# Refining a nanobody against a peptidase A2 domain

The target is a peptidase A2 domain-containing protein from unclassified Elusimicrobiota, and the sequence may cover only one domain. The site combines strands, a hydrophobic patch on a helix and an acidic loop.

Target sequence: MDPPVVRSARTMLMPYIPVAIINIVNGQRFDCYALIDSGASMSLFPAVVATAIGIGQVENDMGESFCGIASQQATGYPHAVRLEVGGNGFDTSIYFSQQVGEETLLLGMKGFFDLFTVKIDTKKERIELAVIGGK

Starting nanobody: EVQLVESGGGLVQPGGSLRLSCAASGRIPNSLYMGWFRQAPGKGRELVASISGFGRKTYYPDSVEGRFTISRDNAKRMVYLQMNSLRAEDTAVYYCAAKMFEYSTDNVLYWGQGTQVTVSS

This is the structural model for those sequences.
């Protein structure tokens, strides 16, 4: 599947892709462009996104610490969601944090790179996603 | 697929007010900045207001600061531009746009068709 590549003019081509985060219980969705970020240990979204799709309790017993800007510790909490990419839905886990800003929309090592092989071709302005185990 | 449709343009006297509306159809990403651009005859398009996906950040260039106010209603998929204290130099075609970043014009993903605003005595 080949989601569209978001292009920053002369500064850089950034690997943002269009996705939807879907609450598997009520079907509510949040549509966004999220950054493919192999440097993020987890797919990480702000808690306001969880609220927007009707997840009433963000915090749970499975919180994990991550390092934010300036090496400050912060906590994200995993929730099972459906990730929609290129018109296809994938069950995965996304971490939500009250300690990140509204523009922190990251597809990371847990919750994205464990689903897809990712090919980024900046010269062709193209991102290719292949489901792991498929062709 | 996604369309942006502007309304509310027209003829107004100097010192008057207009409110532009932009209706989004389709599934426009909630995280996008929404913006208003204008293009006067013989000039390029210029950003005159932008607002972040959850509405927490706004931007205005100095030429319109204090006179123009952008707002959005995500439940209705609407974006508004309130224009007060209008001047002849505000005469332009005004475009609604969906953008990735606060300032950049190069990451406009969707443009509206435009609505004419004419400020004339």
């Amino acid at each position: 599947m080949d989601p569209p590549v978001v292009r920053s003019a002369r500064t850089m081509l950034m690997p943002y892709i269009p996705v939807a985060i879907i609450n598997i219980v009520n079907g509510q969705r949040f549509d966004c462009y999220a950054l493919i970020d192999s440097g993020a240990s987890m797919s990480l979204f702000p808690a306001v996104v969880a609220t927007a799709i009707g997840i009433g309790q963000v915090e749970n017993d499975m919180g994990e610490s991550f390092c934010g800007i300036a090496s400050q510790q912060a906590t994200g909490y995993p929730h099972a969601v459906r990730l929609e990419v290129g018109g296809n839905g994938f069950d995965t886990s996304i971490y939500f944090s009250q300690q990140v800003g509204e523009e922190t929309l990251l597809l990371g090592m847990k919750g994205f790179f464990d689903l897809f092989t990712v090919k980024i071709d900046t010269k062709k302005e193209r991102i290719e996603l292949a489901v792991i185990g498929g062709k | 697929e996604v369309q942006l449709v502007e309304s509310g343009g027209g003829l107004v006297q100097p010192g008057g007010s207009l409110r532009l509306s932009c209706a989004a159809s389709g599934r426009i990403p909630n995280s996008l900045y929404m913006g208003w651009f204008r293009q006067a005859p013989g000039k390029g398009r210029e950003l005159v207001a932008s607002i972040s996906g959850f509405g927490r950040k706004t931007y205005y260039p100095d030429s319109v600061e204090g006179r123009f106010t952008i707002s959005r209603d995500n439940a209705k998929r609407m974006v508004y531009l309130q224009m007060n204290s209008l001047r002849a130099e505000d005469t332009a075609v005004y475009y609604c746009a969906a953008k990735m970043f606060e300032y950049s014009t190069d990451n406009v993903l969707y443009w509206g068709q435009g609505t004419q605003v004419t400020v004339s005595s």

Numbering runs sequentially along each chain, without an antibody scheme. Initially, binder loop CDR1 lies along target strand R29–Y33, CDR2 reaches target F30, V48, V49 and E102, and CDR3 covers target Y16 and Y33.

Each step substitutes binder residues in the reference, the best design so far. All structures and binding effects are computed rather than measured, and may be mistaken.

## F54L and R56K

F54L with R56K is a predicted loss for binding. In the reference, binder F54 rests against target F30, V48, V49 and E102, and binder R56 also meets that glutamate. The smaller leucine may fill this patch less well, but the variant has no reliable pose to check. The reference stays.

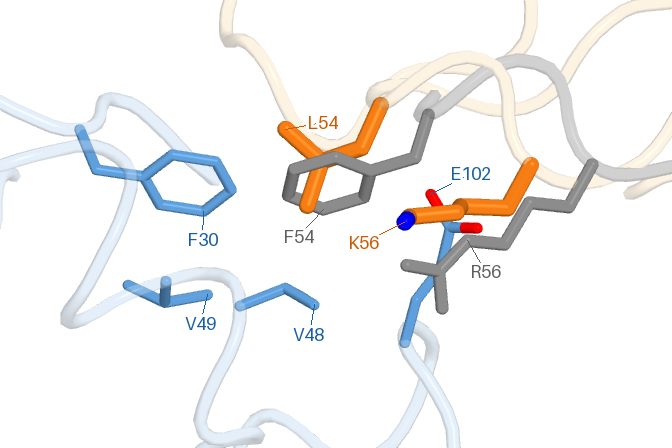
F54L and R56K near target F30, V48, V49 and E102, with old side chains gray, new ones orange and target residues blue. Throughout, dashed lines are the polar contacts of just the one model drawn; a bond that most other predictions lack is treated as absent in the text.

## Y33H and D106Q

Honestly, the Y33H/D106Q mutant looks like a step backward in the prediction. Binder Y33, in CDR1, hydrogen-bonds to target E103, while D106 in CDR3 has no stable partner. Histidine may be too short to keep that bond, though its placement is uncertain. Neither substitution is kept.

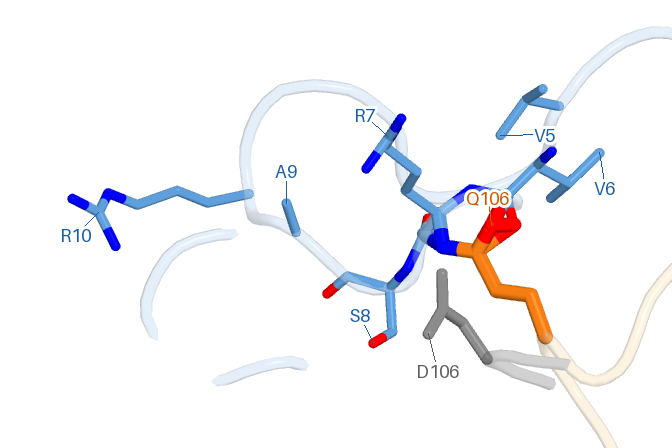
D106Q beside target residues V5 through R10.

## R27Y and L109N

Carrying R27Y and L109N, the binder is predicted to bind less well than the reference, which stays. Binder R27 lies against target R29 and D31, and binder L109 against target Y33. No dependable pose emerges, but losing a positive charge near aspartate or a hydrophobic contact with tyrosine could each hurt.

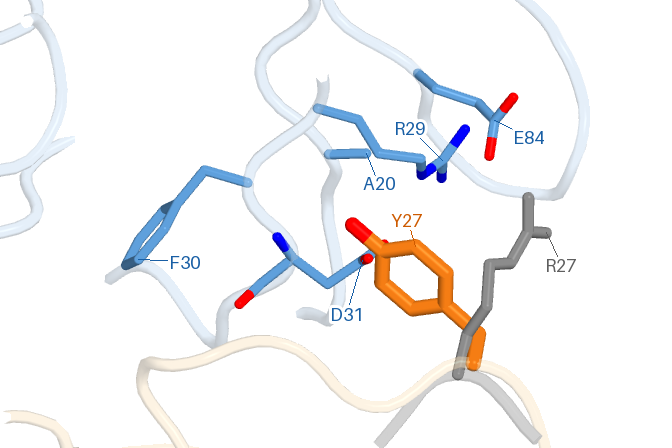
R27Y, overlaid on the reference pose, near target R29, F30 and D31.

## G53A and N107Y

G53A with N107Y improves predicted binding, and both enter the reference. In CDR2, G53 only grazes target E102, whereas A53 hydrogen-bonds to it through the backbone, perhaps because alanine restricts the loop. CDR3 position 107 trades a faint contact with target A9 for one with V6. The pair gains despite lost CDR1 contacts, including the bond from binder Y33 to target E103.

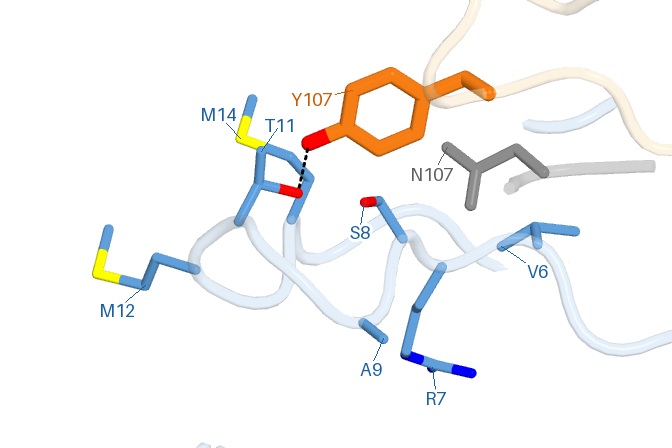
N107Y near target V6, A9, T11 and M12.

## R27N and F54N

R27N with F54N is a large predicted loss and is discarded. It removes binder R27's salt bridge to target D31 and the ring covering target F30, V48, V49 and A52. Small, polar asparagine seems ill suited to either job, although the variant cannot be placed reliably.

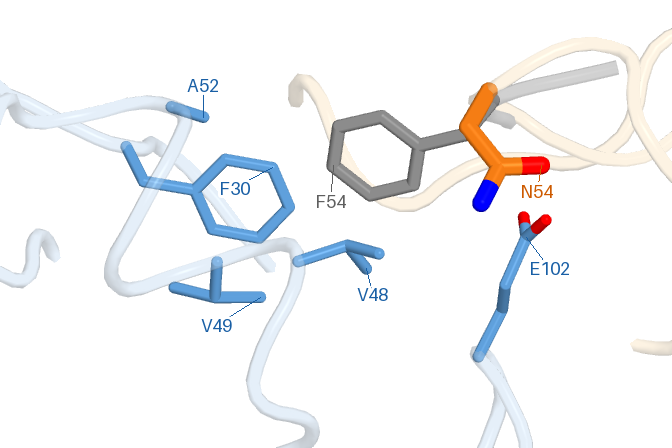
F54N, overlaid on the reference pose, near target F30, V48, V49 and A52.

## N30E and S31N

The N30E/S31N mutant looks like an improvement in the model and becomes the reference. Binder E30 keeps the backbone pairing with target D31, despite bringing like charges together. Binder N31 exchanges serine's backbone bond to target D31 for a bond to the backbone of target Y33, and also reaches target L105. The longer amide may fit this strand better, but its contribution is not isolated.

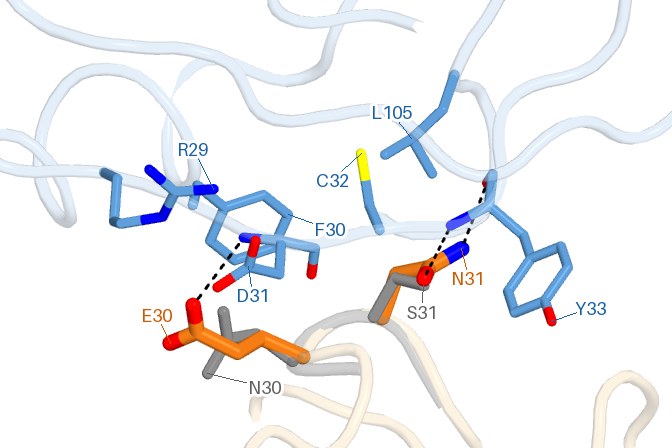
N30E and S31N along target R29–Y33, with target L105.

## F54L and M100I

With F54L and M100I, predicted binding is severely impaired relative to the reference, so both are dropped. M100 in CDR3 lies against target Y16 and Y33, where flexible methionine may fit better than branched isoleucine. Binder position 54 also loses its ring, and no trustworthy pose clarifies either effect.

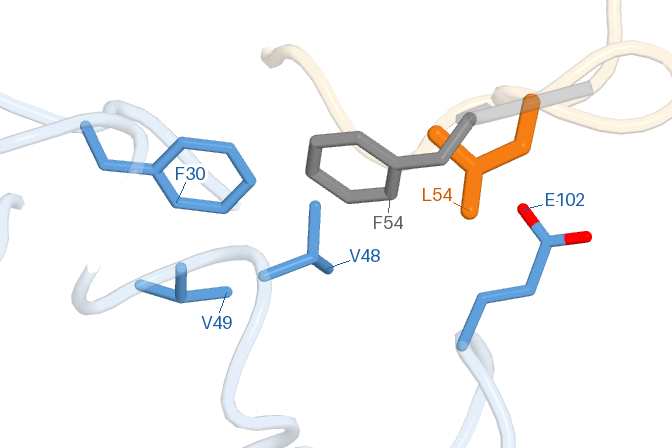
F54L near target F30, V48, V49 and E102.

## F54L, E102M and Y103R

Combining F54L, E102M and Y103R weakens predicted binding, leaving the reference unchanged. The pose shifts: binder L54 holds target E102 but loses F30 and V48, and binder N31 also leaves target F30. Reduced hydrophobic packing is a plausible cause, since CDR3 positions 102 and 103 make no lasting contact before or after.

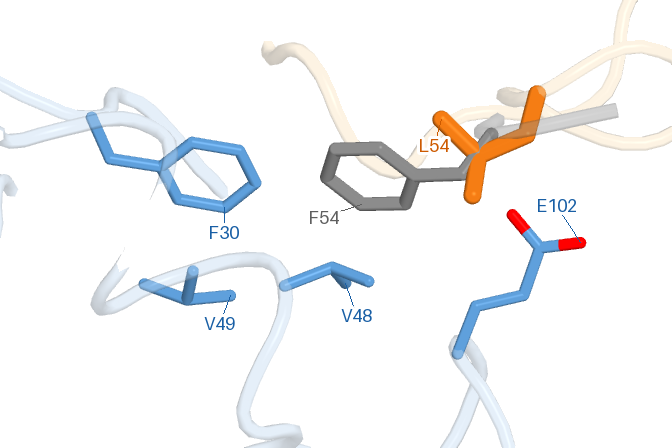
F54L with target F30, V48, V49 and E102.

## E30N and T105V

E30N with T105V is a computed loss and is not retained. Restoring binder N30 preserves the strand bonds and removes the like charge beside target D31, while CDR3 position 105 stays off the interface. The contacts do not explain this result.

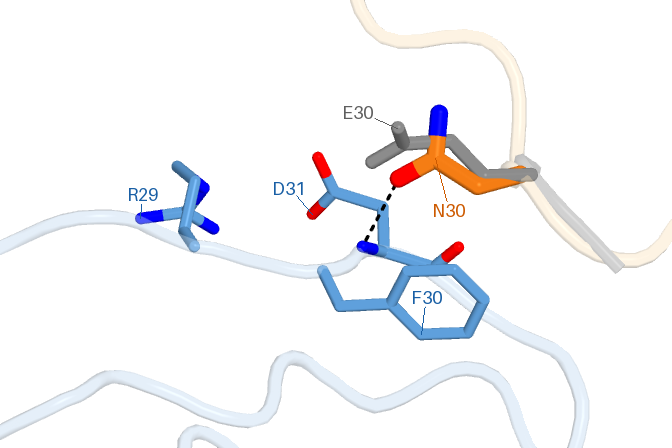
E30N beside target R29, F30 and D31.

## R27I and F54N

Honestly, the R27I/F54N mutant looks like a long step backward in the prediction, and it is rejected. Its pose is unresolved, but isoleucine cannot form a salt bridge with target D31, and asparagine offers target F30 and V48 little hydrophobic surface. Both F54N variants also replace binder R27, so the blame cannot be divided.

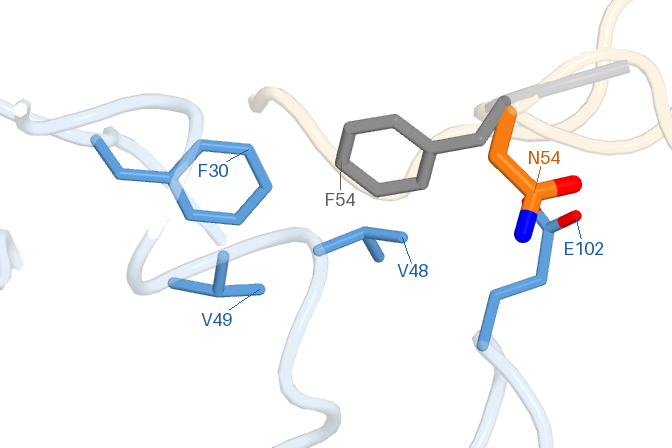
F54N, overlaid on the reference pose, near target F30, V48, V49 and E102.

## G55Y, R56L and Y103R

Carrying G55Y, R56L and Y103R, the binder is improved in predicted binding and becomes the reference. Binder G55 merely brushes target E102, whereas Y55 lies against it and target V48. The backbone bond to that glutamate passes from binder position 56 to 55, leaving L56 in marginal contact, and binder R103 has no stable partner. Extra cover for the helix may explain the trio's gain.

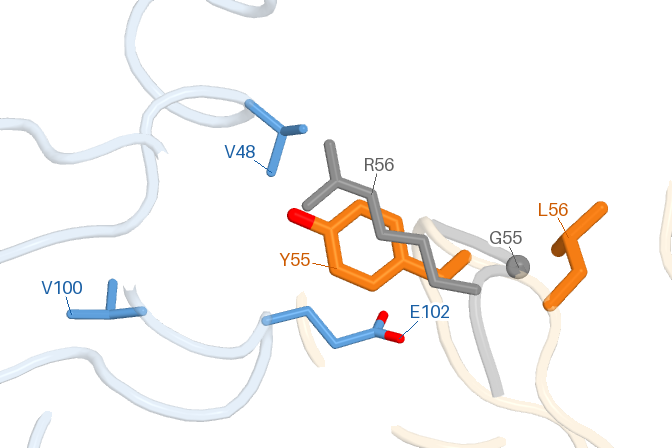
G55Y and R56L near target V48, V100 and E102.

## F54L and E102M

F54L with E102M improves modelled binding, and both are carried forward. Binder L54 retains phenylalanine's contacts with target F30, V48 and E102, including the backbone bond, while binder M102 stays off the interface.

This design differs from the unsuccessful F54L/E102M/Y103R variant only by G55Y and R56L. Those neighbours may help seat the leucine, which shows why a rejected substitution deserves another look once its surroundings change.

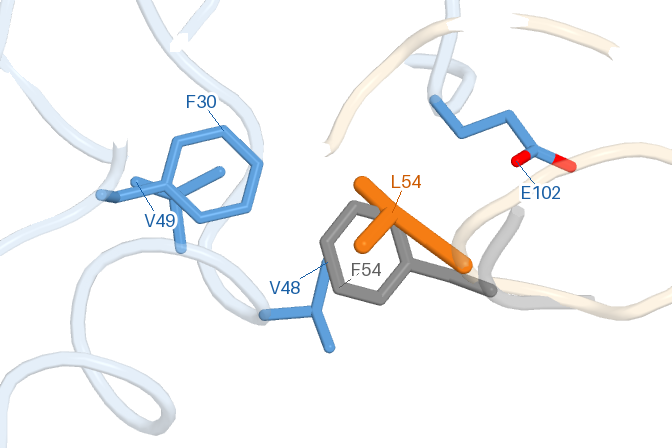
F54L among target F30, V48, V49 and E102.

## A53V, Y55F and L109V

A53V, Y55F and L109V together are a large predicted loss, and none is kept. Binder V53 leaves target E102, binder F55 loses target V48, and binder positions 54 and 55 both lose their backbone bonds to target E102. Branched valine may distort CDR2. New contacts, from binder V109 to target V6 and from binder Y33 to target E102 and E103, apparently do not compensate.

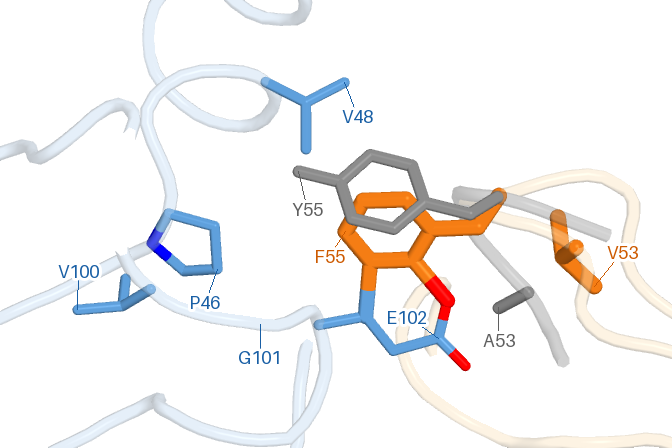
A53V and Y55F near target P46, V48 and E102.

## Y55R, F101M and L109N

The Y55R/F101M/L109N mutant looks like a major setback in the model, so the reference holds. Binder R55 hydrogen-bonds to target E102 and the backbone of V100 but loses V48. In CDR3, M101 lets go of target Y16, and N109 of target Y33. Added polar bonding seems a poor exchange for this much hydrophobic packing.

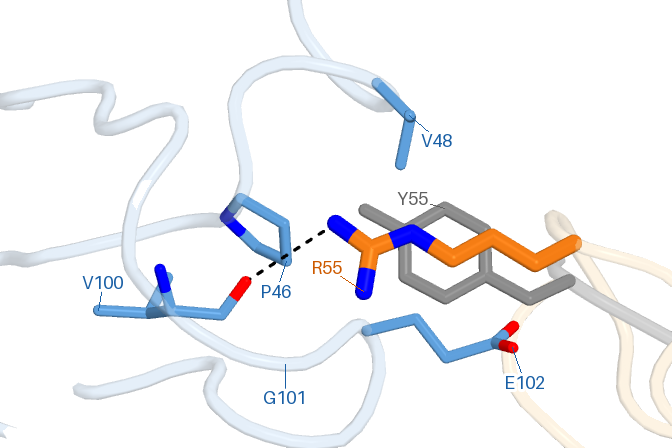
Y55R near target V48, V100 and E102.

## Y55H and Y107D

With Y55H and Y107D, the binder is expected to bind far less well than the reference, and both are dropped. Binder H55 keeps target E102 but loses V48, plausibly because its ring is smaller and more polar. Binder D107 gives up tyrosine's light contact with target T11 and M12, although neighbouring D106 now meets target A9.

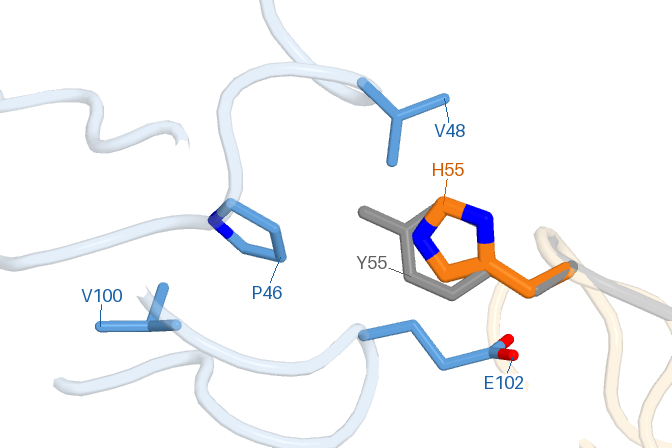
Y55H near target P46, V48, V100 and E102.

## L54I and Y55H

L54I with Y55H sharply weakens predicted binding and is discarded. Both residues keep their backbone bonds to target E102, but binder I54 loses target F30 and binder H55 again misses target V48. This suggests the bonds need hydrophobic packing alongside them.

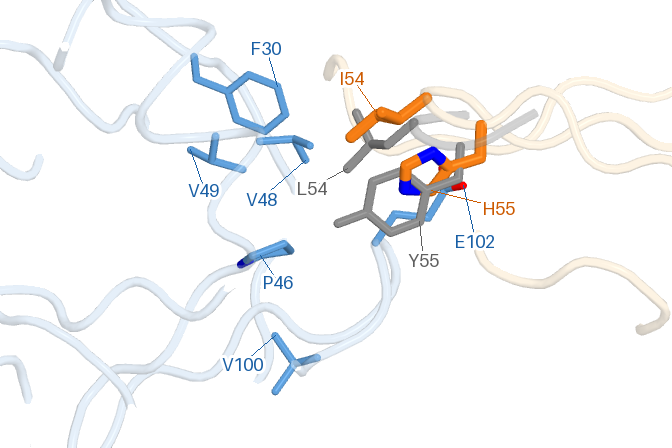
L54I and Y55H near target F30, V48 and E102.

## P29K and Y110M

P29K with Y110M is a predicted gain, and both join the reference. In CDR1, P29 contacts target C32 and Y33, while the longer K29 adds target P18 and D31, whose negative charge may suit lysine. Binder L32 regains target Y33, although binder R27 loses packing against target D31. In CDR3, M110 gives up a faint contact with target Y33. The contacts point to lysine without isolating it.

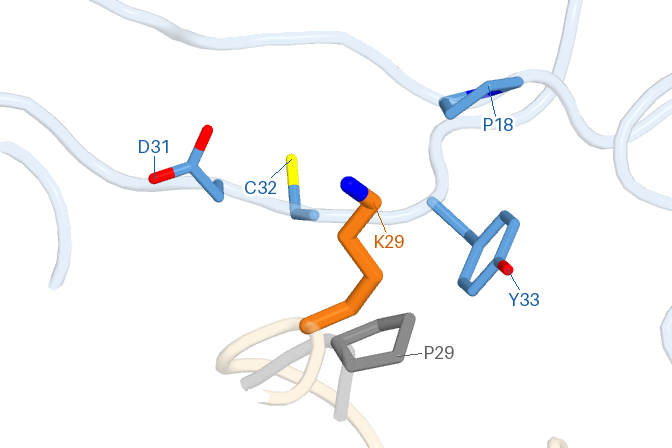
P29K near target P18, D31, C32 and Y33.

## N31Q and Y55F

Honestly, the N31Q/Y55F mutant looks far worse in the prediction, and the reference stays. Binder Q31 still bonds to the backbone of target Y33 but loses target F30 and L105, and binder K29 slips off target P18. Binder F55 preserves tyrosine's contacts. Glutamine's extra length is therefore a likely culprit, though the missing hydroxyl may also matter.

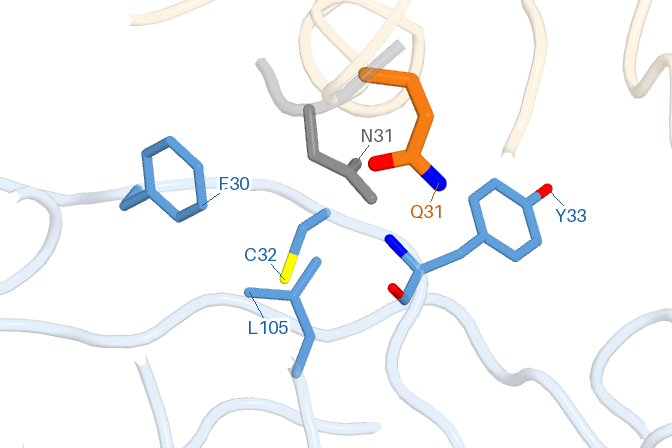
N31Q near target F30, C32, Y33 and L105.

## The resulting design

The best design carries P29K, N30E, S31N, G53A, F54L, G55Y, R56L, E102M, Y103R, N107Y and Y110M. It is predicted to bind far better than the start, with a confidently modelled interface.

Final sequence: EVQLVESGGGLVQPGGSLRLSCAASGRIKENLYMGWFRQAPGKGRELVASISALYLKTYYPDSVEGRFTISRDNAKRMVYLQMNSLRAEDTAVYYCAAKMFMRSTDYVLMWGQGTQVTVSS

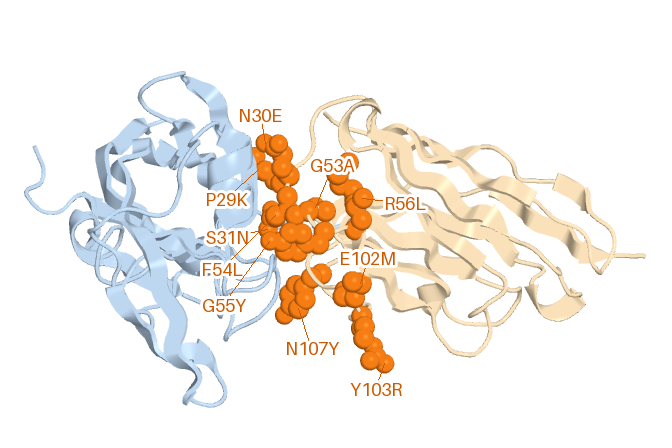
The final complex, with the target pale blue, the binder pale orange and side chains that differ from the start as orange spheres.

## What this target wants from a binder

Along the target strand, the predictions favor a closely fitted CDR1: R27 forms a salt bridge with target D31, E30 pairs with its backbone, long K29 reaches target P18, and compact N31 sits against target F30, C32 and L105.

In CDR2, they favor a hydrophobic residue at 54 and tyrosine at 55, together covering target F30 and V48 while their backbones bond to target E102. Leucine at 54 succeeds only alongside binder Y55 and L56. In CDR3, they favor hydrophobic M100, F101 and L109 over target M14, Y16 and Y33.

Because substitutions come in groups, individual warnings remain inferences. The predictions argue against removing binder R27, lengthening N31, placing beta-branched residues at 53, 54 or 100, putting asparagine at 54 or 109, and replacing Y55 with histidine, arginine or phenylalanine.